Side-chain swaps in a nanobody against a thioredoxin-like protein

The target, a thioredoxin-like fold domain-containing protein from Bacillota: MLLKQLEEISKMKMFILENCPHCKRARAWIEELKQENPIYQSIEIELIDEQENIEIANRYDYYYVPALFDGNIKLHEGVASKEGIRKIFDKYLKNDI

The starting nanobody: EVQLLESGGGEVQPGGSLRLSCAASGFTVSTSILSWYRQAPGKQREWVSVIVPSGATAYAESVKGRFTISRDNAKNTLYLQMSSLRAEDTAVYYCAKHDSVYTPDPDYWGQGTLVTVKP

Folding the sequences together gives this model.
Amino acid sequence: MLLKQLEEISKMKMFILENCPHCKRARAWIEELKQENPIYQSIEIELIDEQENIEIANRYDYYYVPALFDGNIKLHEGVASKEGIRKIFDKYLKNDI
Amino acid sequence: EVQLLESGGGEVQPGGSLRLSCAASGFTVSTSILSWYRQAPGKQREWVSVIVPSGATAYAESVKGRFTISRDNAKNTLYLQMSSLRAEDTAVYYCAKHDSVYTPDPDYWGQGTLVTVKP
Repeated sequence: MLLKQLEEISKMKMFILENCPHCKRARAWIEELKQENPIYQSIEIELIDEQENIEIANRYDYYYVPALFDGNIKLHEGVASKEGIRKIFDKYLKNDI
Repeated sequence: EVQLLESGGGEVQPGGSLRLSCAASGFTVSTSILSWYRQAPGKQREWVSVIVPSGATAYAESVKGRFTISRDNAKNTLYLQMSSLRAEDTAVYYCAKHDSVYTPDPDYWGQGTLVTVKP
């Protein structure tokens, strides 16, 4: 197995529930941000439905969705905002440097 | 001083391939946000692709599956591999560097290299 596949496994993760209105809003804001700034399109986000992936979700320290993680580092938990997500993206890209 | 020097442009038949190079100096390619843009005659300059320090990439919808951005950190060079070229890909291609994640526009531009796909 190539190291690239291990790196892809550690992509930004977003825990969601299928019918969560706050999750749907956050996903819409993510798409808007990617349309506004092409650099944000380089951020791959793995969506993980917590009820379909209970064992995976239980390894992460969160209580409310949507929850965003970089590896085991919590970036966000709960109700989001477009500007809050923008700041997360900006910090995430800056820390990759 | 930041410099970006494109090369590799030329004439190509539809369906052909071409690789553009962008030699960088004054900064390190591996730690930079770098992009390709293009400008067709009479049109606004448009974003084509980006690579960020982690190695993650993104592409404009019009070129996905046909173009590949890459870099050679040892040579401090950015590349754009273009395949399955079409007439609408005819443009001056620019490599560009972003100093900041806070603004979407590049801070430095190369001189451009012309790619002509003959109909």

The site is mostly helical and spans two stretches of the target, E36 to S42 and the end of the chain from D90 onward. In the first, binder I33 and H98 rest against target I39, binder W47 covers target P38 and Q41, and binder V52 and A56 meet target S42. In the second, binder V101 lies against target D90 and L93. Residues are numbered sequentially along each chain, not by an antibody scheme.

All structures and effects on binding are computed rather than measured, and they may be mistaken. Each step is compared with the parent sequence, the best design up to that point, and only helpful steps are carried forward.

1. Q: What happens when the binder takes A56G in CDR2 and V101Y in CDR3?

A: The pair is predicted to be harmful. In the parent, A56 sits against target S42 and V101 against target D90 and L93, but the variant has no reliable placement. Losing a methyl group at one spot or adding a ring at the other could each spoil the fit.

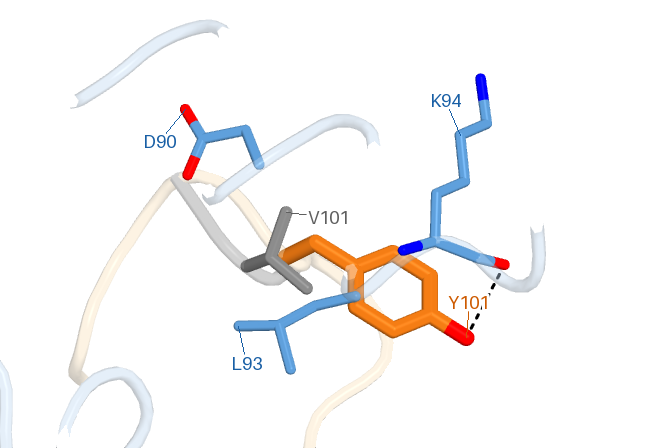
Binder V101Y beside target D90, L93 and K94, with the old side chain gray, the new one orange and the target's residues blue. Dashes in these pictures mark polar contacts in a single prediction; some don't hold up in repeat predictions, and the text doesn't count them.

2. Q: How do the CDR2 swaps V50Y and Y59R fare?

A: They are predicted to be harmful together. Binder V50 originally grazes target P38, I39 and S42, while binder Y59 skims target Q41. Afterward the binding arrangement is uncertain, so the effect of the added bulk cannot be separated from that of the added charge.

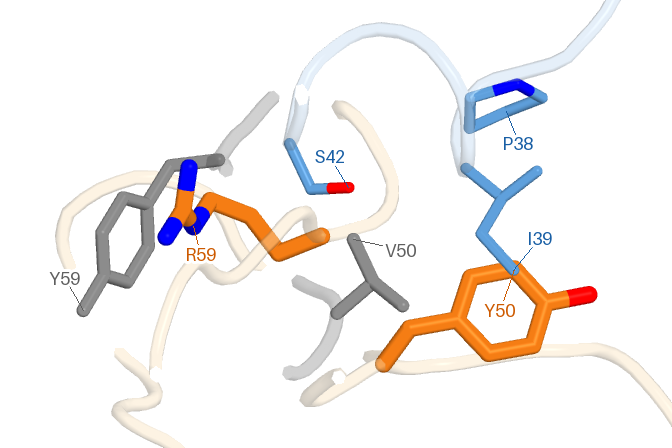
Binder V50Y and Y59R with target P38, I39 and S42.

3. Q: What about T31V in CDR1, combined with V101R?

A: The prediction is that they are harmful. Binder T31 has no lasting target contact, whereas V101 leans on target D90 and L93. Arginine might seem to suit the acidic D90, yet no dependable complex emerges to show a salt bridge. Losing valine's compact, nonpolar surface may matter more.

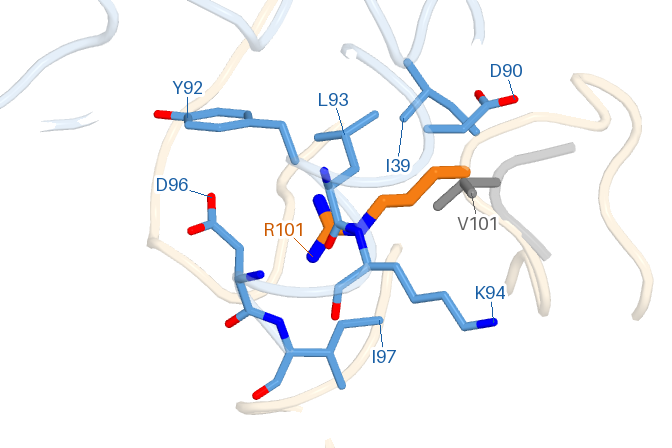
Binder V101R, laid onto the parent's pose, near target I39, D90, L93 and K94.

4. Q: What do I33Y in CDR1 and A56L do?

A: This step is predicted to be harmful. It enlarges side chains that already reach the target, I33 at target I39 and A56 at target S42. Crowding is plausible, although the variant cannot be positioned well enough to show it.

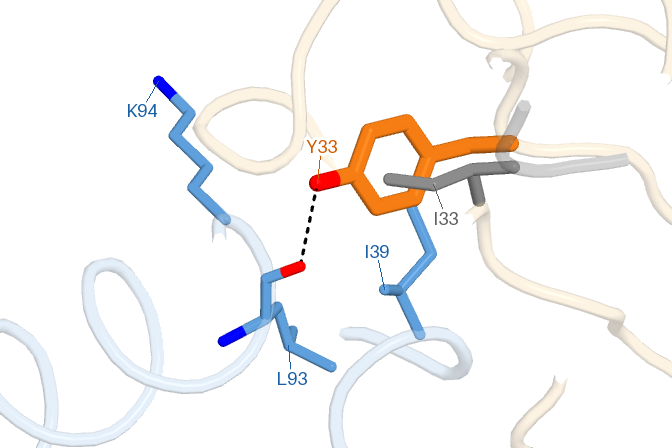
Binder I33Y with target I39, L93 and K94.

5. Q: How does the binder respond to A56Y with S100F in CDR3?

A: These swaps are expected to be harmful. Aromatic rings replace an alanine nestled against target S42 and a serine at the fringe of target I39. Phenylalanine could in principle suit isoleucine, but the modelled binder finds no settled position, perhaps because one or both rings lack room.

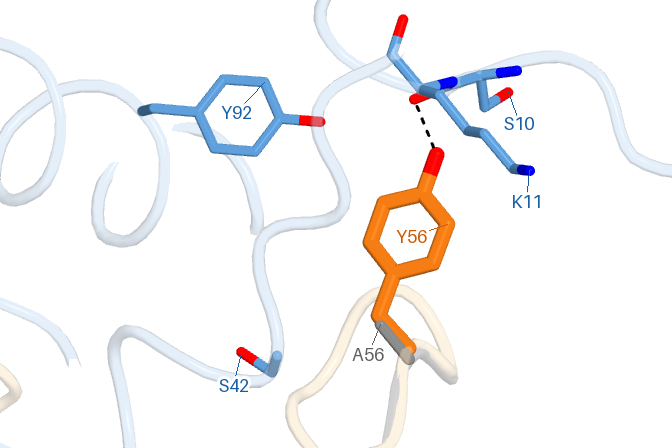
Binder A56Y with target S10, K11, S42 and Y92.

6. Q: Does T31S alone make a difference?

A: It is predicted to be harmless, ranking about level with the parent sequence, which keeps T31. Threonine makes no consistent contact, and serine only brushes target I97. The methyl group that distinguishes them seems to matter little at this edge of the interface.

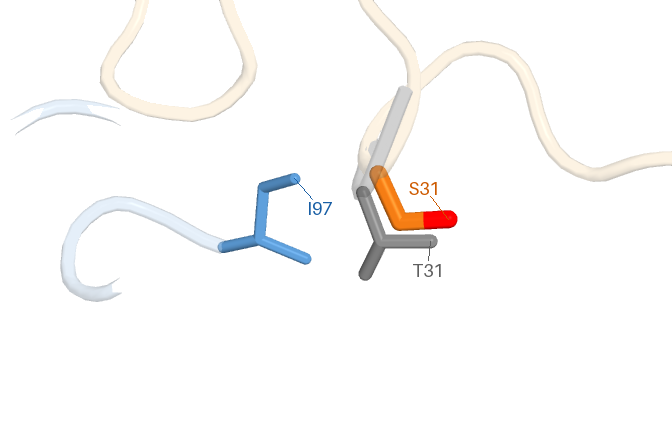
Binder T31S with target I97.

7. Q: What follows from V50T and A58R, both in CDR2?

A: A harmful effect is predicted. V50T puts a hydroxyl in place of a methyl near the nonpolar target residues P38 and I39. A58R puts a long, charged chain where alanine abuts target Q41. Either could be at fault, since the new contacts cannot be read with confidence.

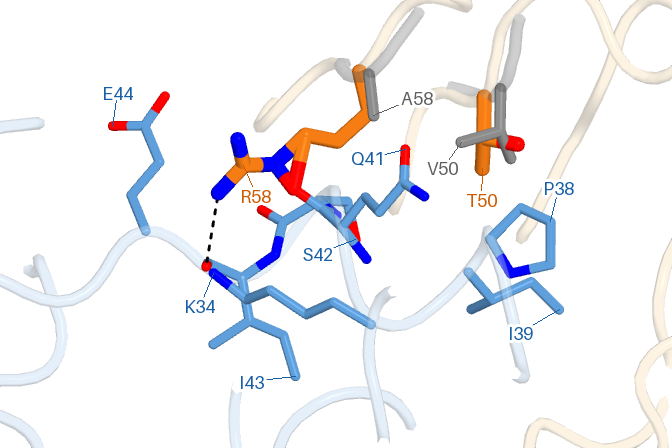
Binder A58R and V50T with target residues including P38, I39, Q41 and S42.

8. Q: What is the effect of V52N in CDR2?

A: This single swap is predicted to be harmful. Valine fits against target S42, and with asparagine the binder loses its well-defined placement. Although an amide could hydrogen-bond to serine, the result suggests that this spot, near target I39 and L93, prefers a branched, nonpolar side chain.

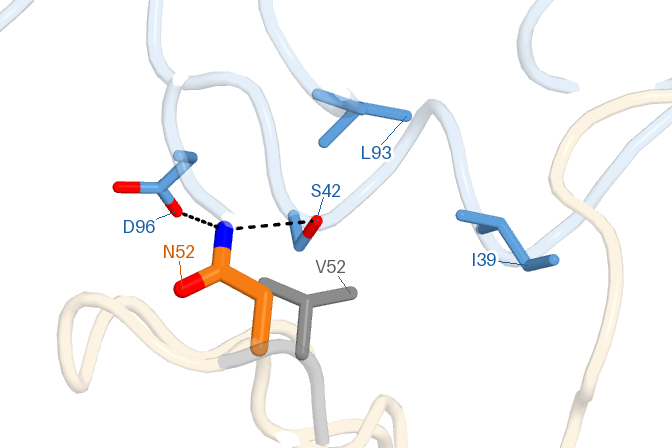
Binder V52N with target I39, S42, L93 and D96.

9. Q: How does T31Y with A58H compare with the parent sequence?

A: The combination is predicted to be harmful. Binder T31 has no regular partner to lose, while A58 lies against target Q41, where a histidine ring may be too large. The variant's geometry is unresolved, however, and the tyrosine could also contribute.

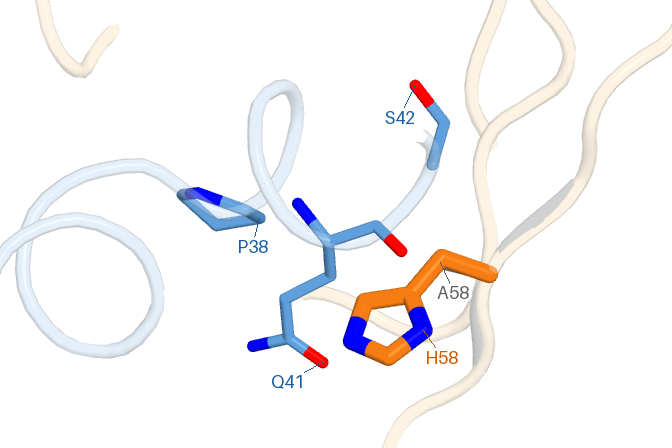
Binder A58H, laid onto the parent's pose, with target P38, Q41 and S42.

10. Q: What if A56L is paired with P104Y in CDR3?

A: Together they are predicted to be harmful. The parent's A56 meets target S42 and its P104 meets target N37, but the variant gives no trustworthy arrangement. Proline also restrains the backbone, so replacing it may loosen CDR3, while leucine may crowd CDR2.

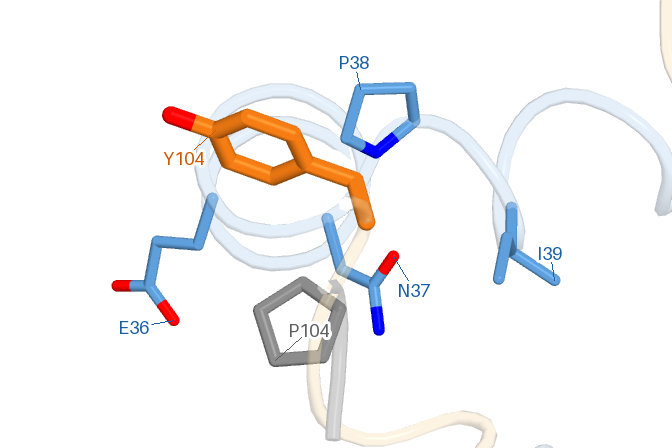
Binder P104Y with target E36, N37, P38 and I39.

11. Q: What comes of T57Q in CDR2 and S100D in CDR3?

A: The pair is predicted to be helpful, and both swaps enter the parent sequence. Before and after, binder position 57 only skims target Q41 and S42, and position 100 only skims target I39. Elsewhere, binder Y102 now rests against target K94, its hydrogen-bond partner. A subtle loop adjustment is possible, but the swapped residues' own contacts do not explain the gain, and neither can take sole credit.

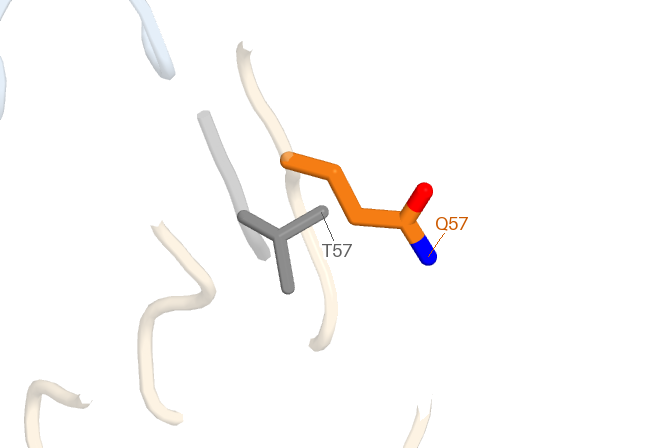
Binder T57Q, with no target residue close enough to be drawn.

12. Q: How do A58I and P104T affect the design?

A: They are predicted to be very harmful. Branched side chains replace the alanine against target Q41 and the proline against target N37, leaving no clear binding geometry. Excess bulk at binder position 58, a less restrained CDR3, or both could be responsible.

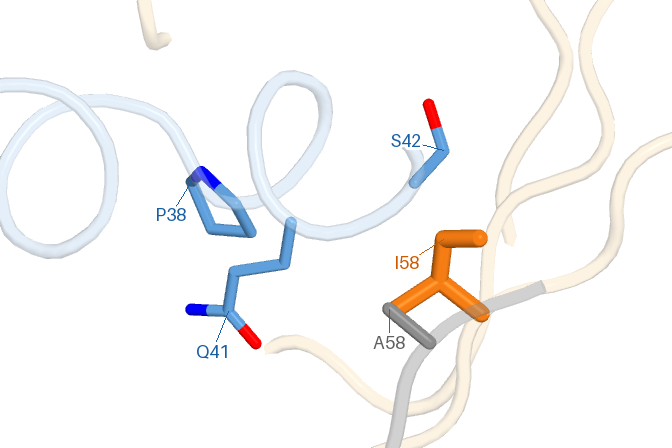
Binder A58I with target P38, Q41 and S42.

13. Q: And V50H together with T103L in CDR3?

A: This step is expected to be strongly harmful. Both original residues make only glancing contact, V50 with target P38, I39 and S42, and T103 with target N37 and I39. The variant cannot be placed reliably, which suggests that light contact need not mean spare room for a larger side chain.

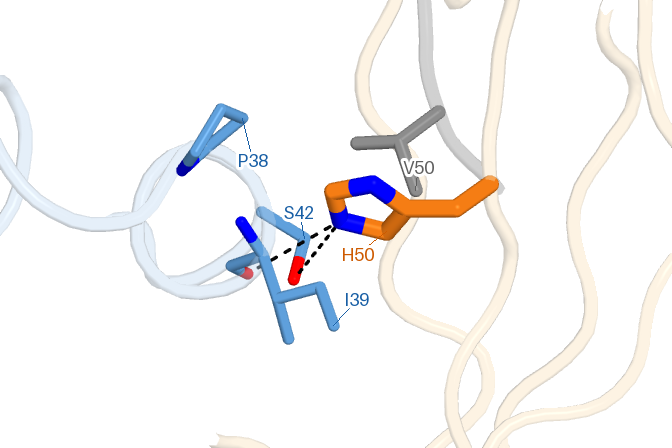
Binder V50H with target P38, I39 and S42.

14. Q: What does S54Y in CDR2 do by itself?

A: It is predicted to be very harmful. Binder S54 sits close against target D96 and hydrogen-bonds to it, whereas the tyrosine variant has no convincing fit. Tyrosine also carries a hydroxyl, but at the far end of a large ring, where it probably cannot stand in for serine's.

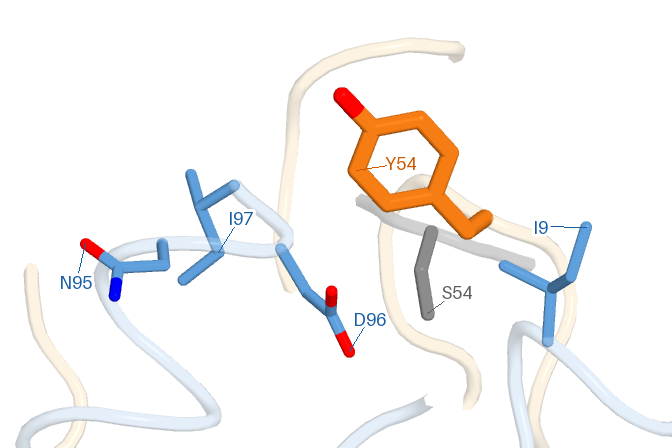
Binder S54Y with target I9, N95, D96 and I97.

15. Q: What is the result of I33L with S54G?

A: The predicted effect is severely harmful. Leucine changes the branching of the side chain that meets target I39, and glycine removes the hydroxyl that bonds to target D96. The resulting complex is too uncertain to show which change matters more.

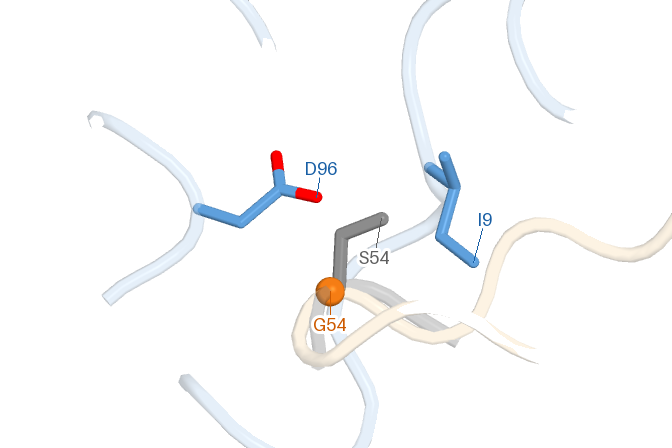
Binder S54G, laid onto the parent's pose, with target I9 and D96.

16. Q: How does S54Y fare alongside V50W?

A: The two are predicted to be very harmful. The serine at target D96 gives way to a ring, as does the valine near target P38, I39 and S42, and no credible placement remains. S54Y does great damage alone, so this shows only that tryptophan fails to rescue it.

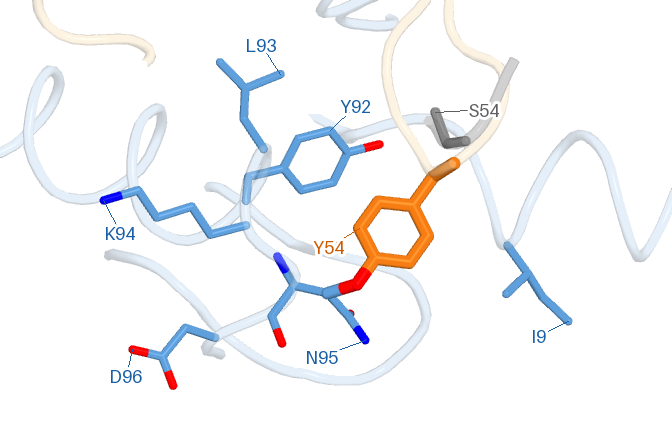
Binder S54Y with target residues including I9, L93, N95 and D96.

17. Q: What happens with A58G alone?

A: The swap is predicted to be helpful and joins the parent sequence. Alanine presses against target Q41, while glycine lightly brushes target Q41 and S42. Removing the methyl may relieve crowding or let the backbone settle more comfortably. That reading fits the losses with arginine, histidine and isoleucine here, though each of those comes with a second swap.

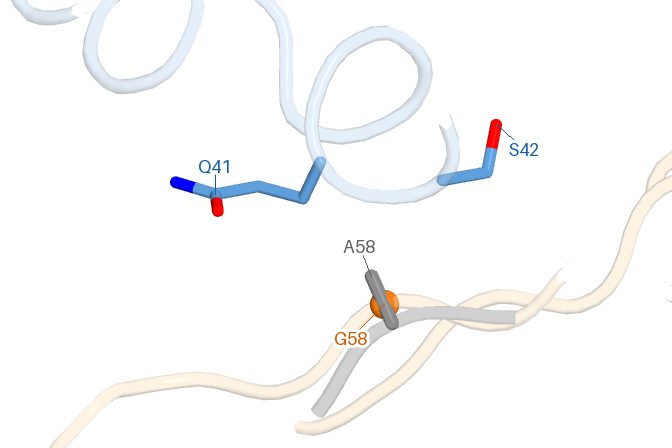
Binder A58G with target Q41 and S42.

18. Q: What do the neighboring CDR3 swaps Y102S and T103N bring?

A: They are predicted to be helpful, and both are kept. Binder Y102 lies against target D90 and K94 and hydrogen-bonds to K94, whereas S102 merely grazes target N37 and D90. Binder N103 retains threonine's faint contact with target N37 and I39. Meanwhile, binder V101 gains close contact with target K94. The smaller neighbor may let valine seat better, but the two swaps are not tested separately.

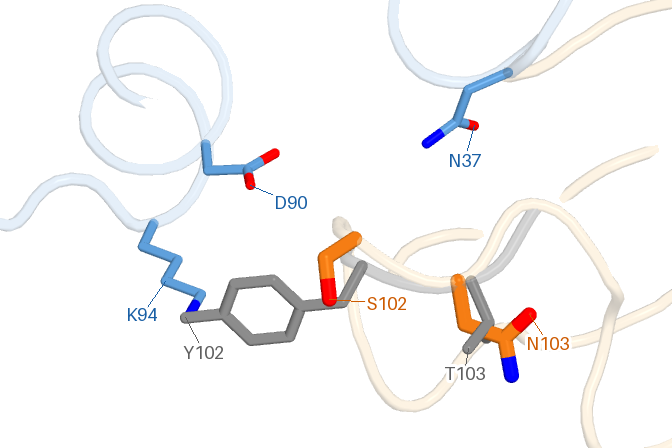
Binder Y102S and T103N with target N37, D90 and K94.

The best design overall carries T57Q, A58G, S100D, Y102S and T103N. It ranks far above the start in the predictions, and its interface is modelled with confidence.

Its sequence: EVQLLESGGGEVQPGGSLRLSCAASGFTVSTSILSWYRQAPGKQREWVSVIVPSGAQGYAESVKGRFTISRDNAKNTLYLQMSSLRAEDTAVYYCAKHDDVSNPDPDYWGQGTLVTVKP

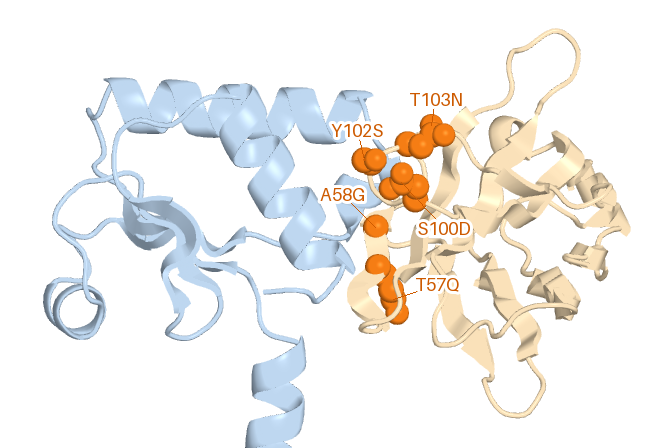
The whole final complex, with the target pale blue, the binder pale orange and the side chains that differ from the start as orange spheres.

What does this target want from a binder?

The predictions favor a closely fitted, largely nonpolar surface around target I39 and L93. In the best design, binder I33, V50 and H98 gather around target I39, and the framework's aromatic W47 covers target P38 and Q41. Binder V52 and A56 meet target S42, with V52 also reaching target L93. Binder V101 lies against target D90, L93 and K94 and forms a backbone hydrogen bond with target N37, which binder P104 also contacts.

On the binder, the favored choices are aliphatic side chains at 33, 50, 52 and 101, alanine at 56 and proline at 104. Among these, only V52 is tested by a lone swap, and W47 and H98 are never varied. Glycine is preferred at 58, opposite target Q41. Polar residues do well at the lightly touching positions, as the pairs Q57 with D100 and S102 with N103.

The predictions argue against asparagine at binder position 52 and tyrosine at 54, even though S54 is not among the main contacts of the final interface. With less certainty, they also disfavor extra bulk at 50, 56, 58 and 101. Every step that introduces an aromatic ring is predicted to be harmful, so a compact fit appears to serve this site better than larger side chains.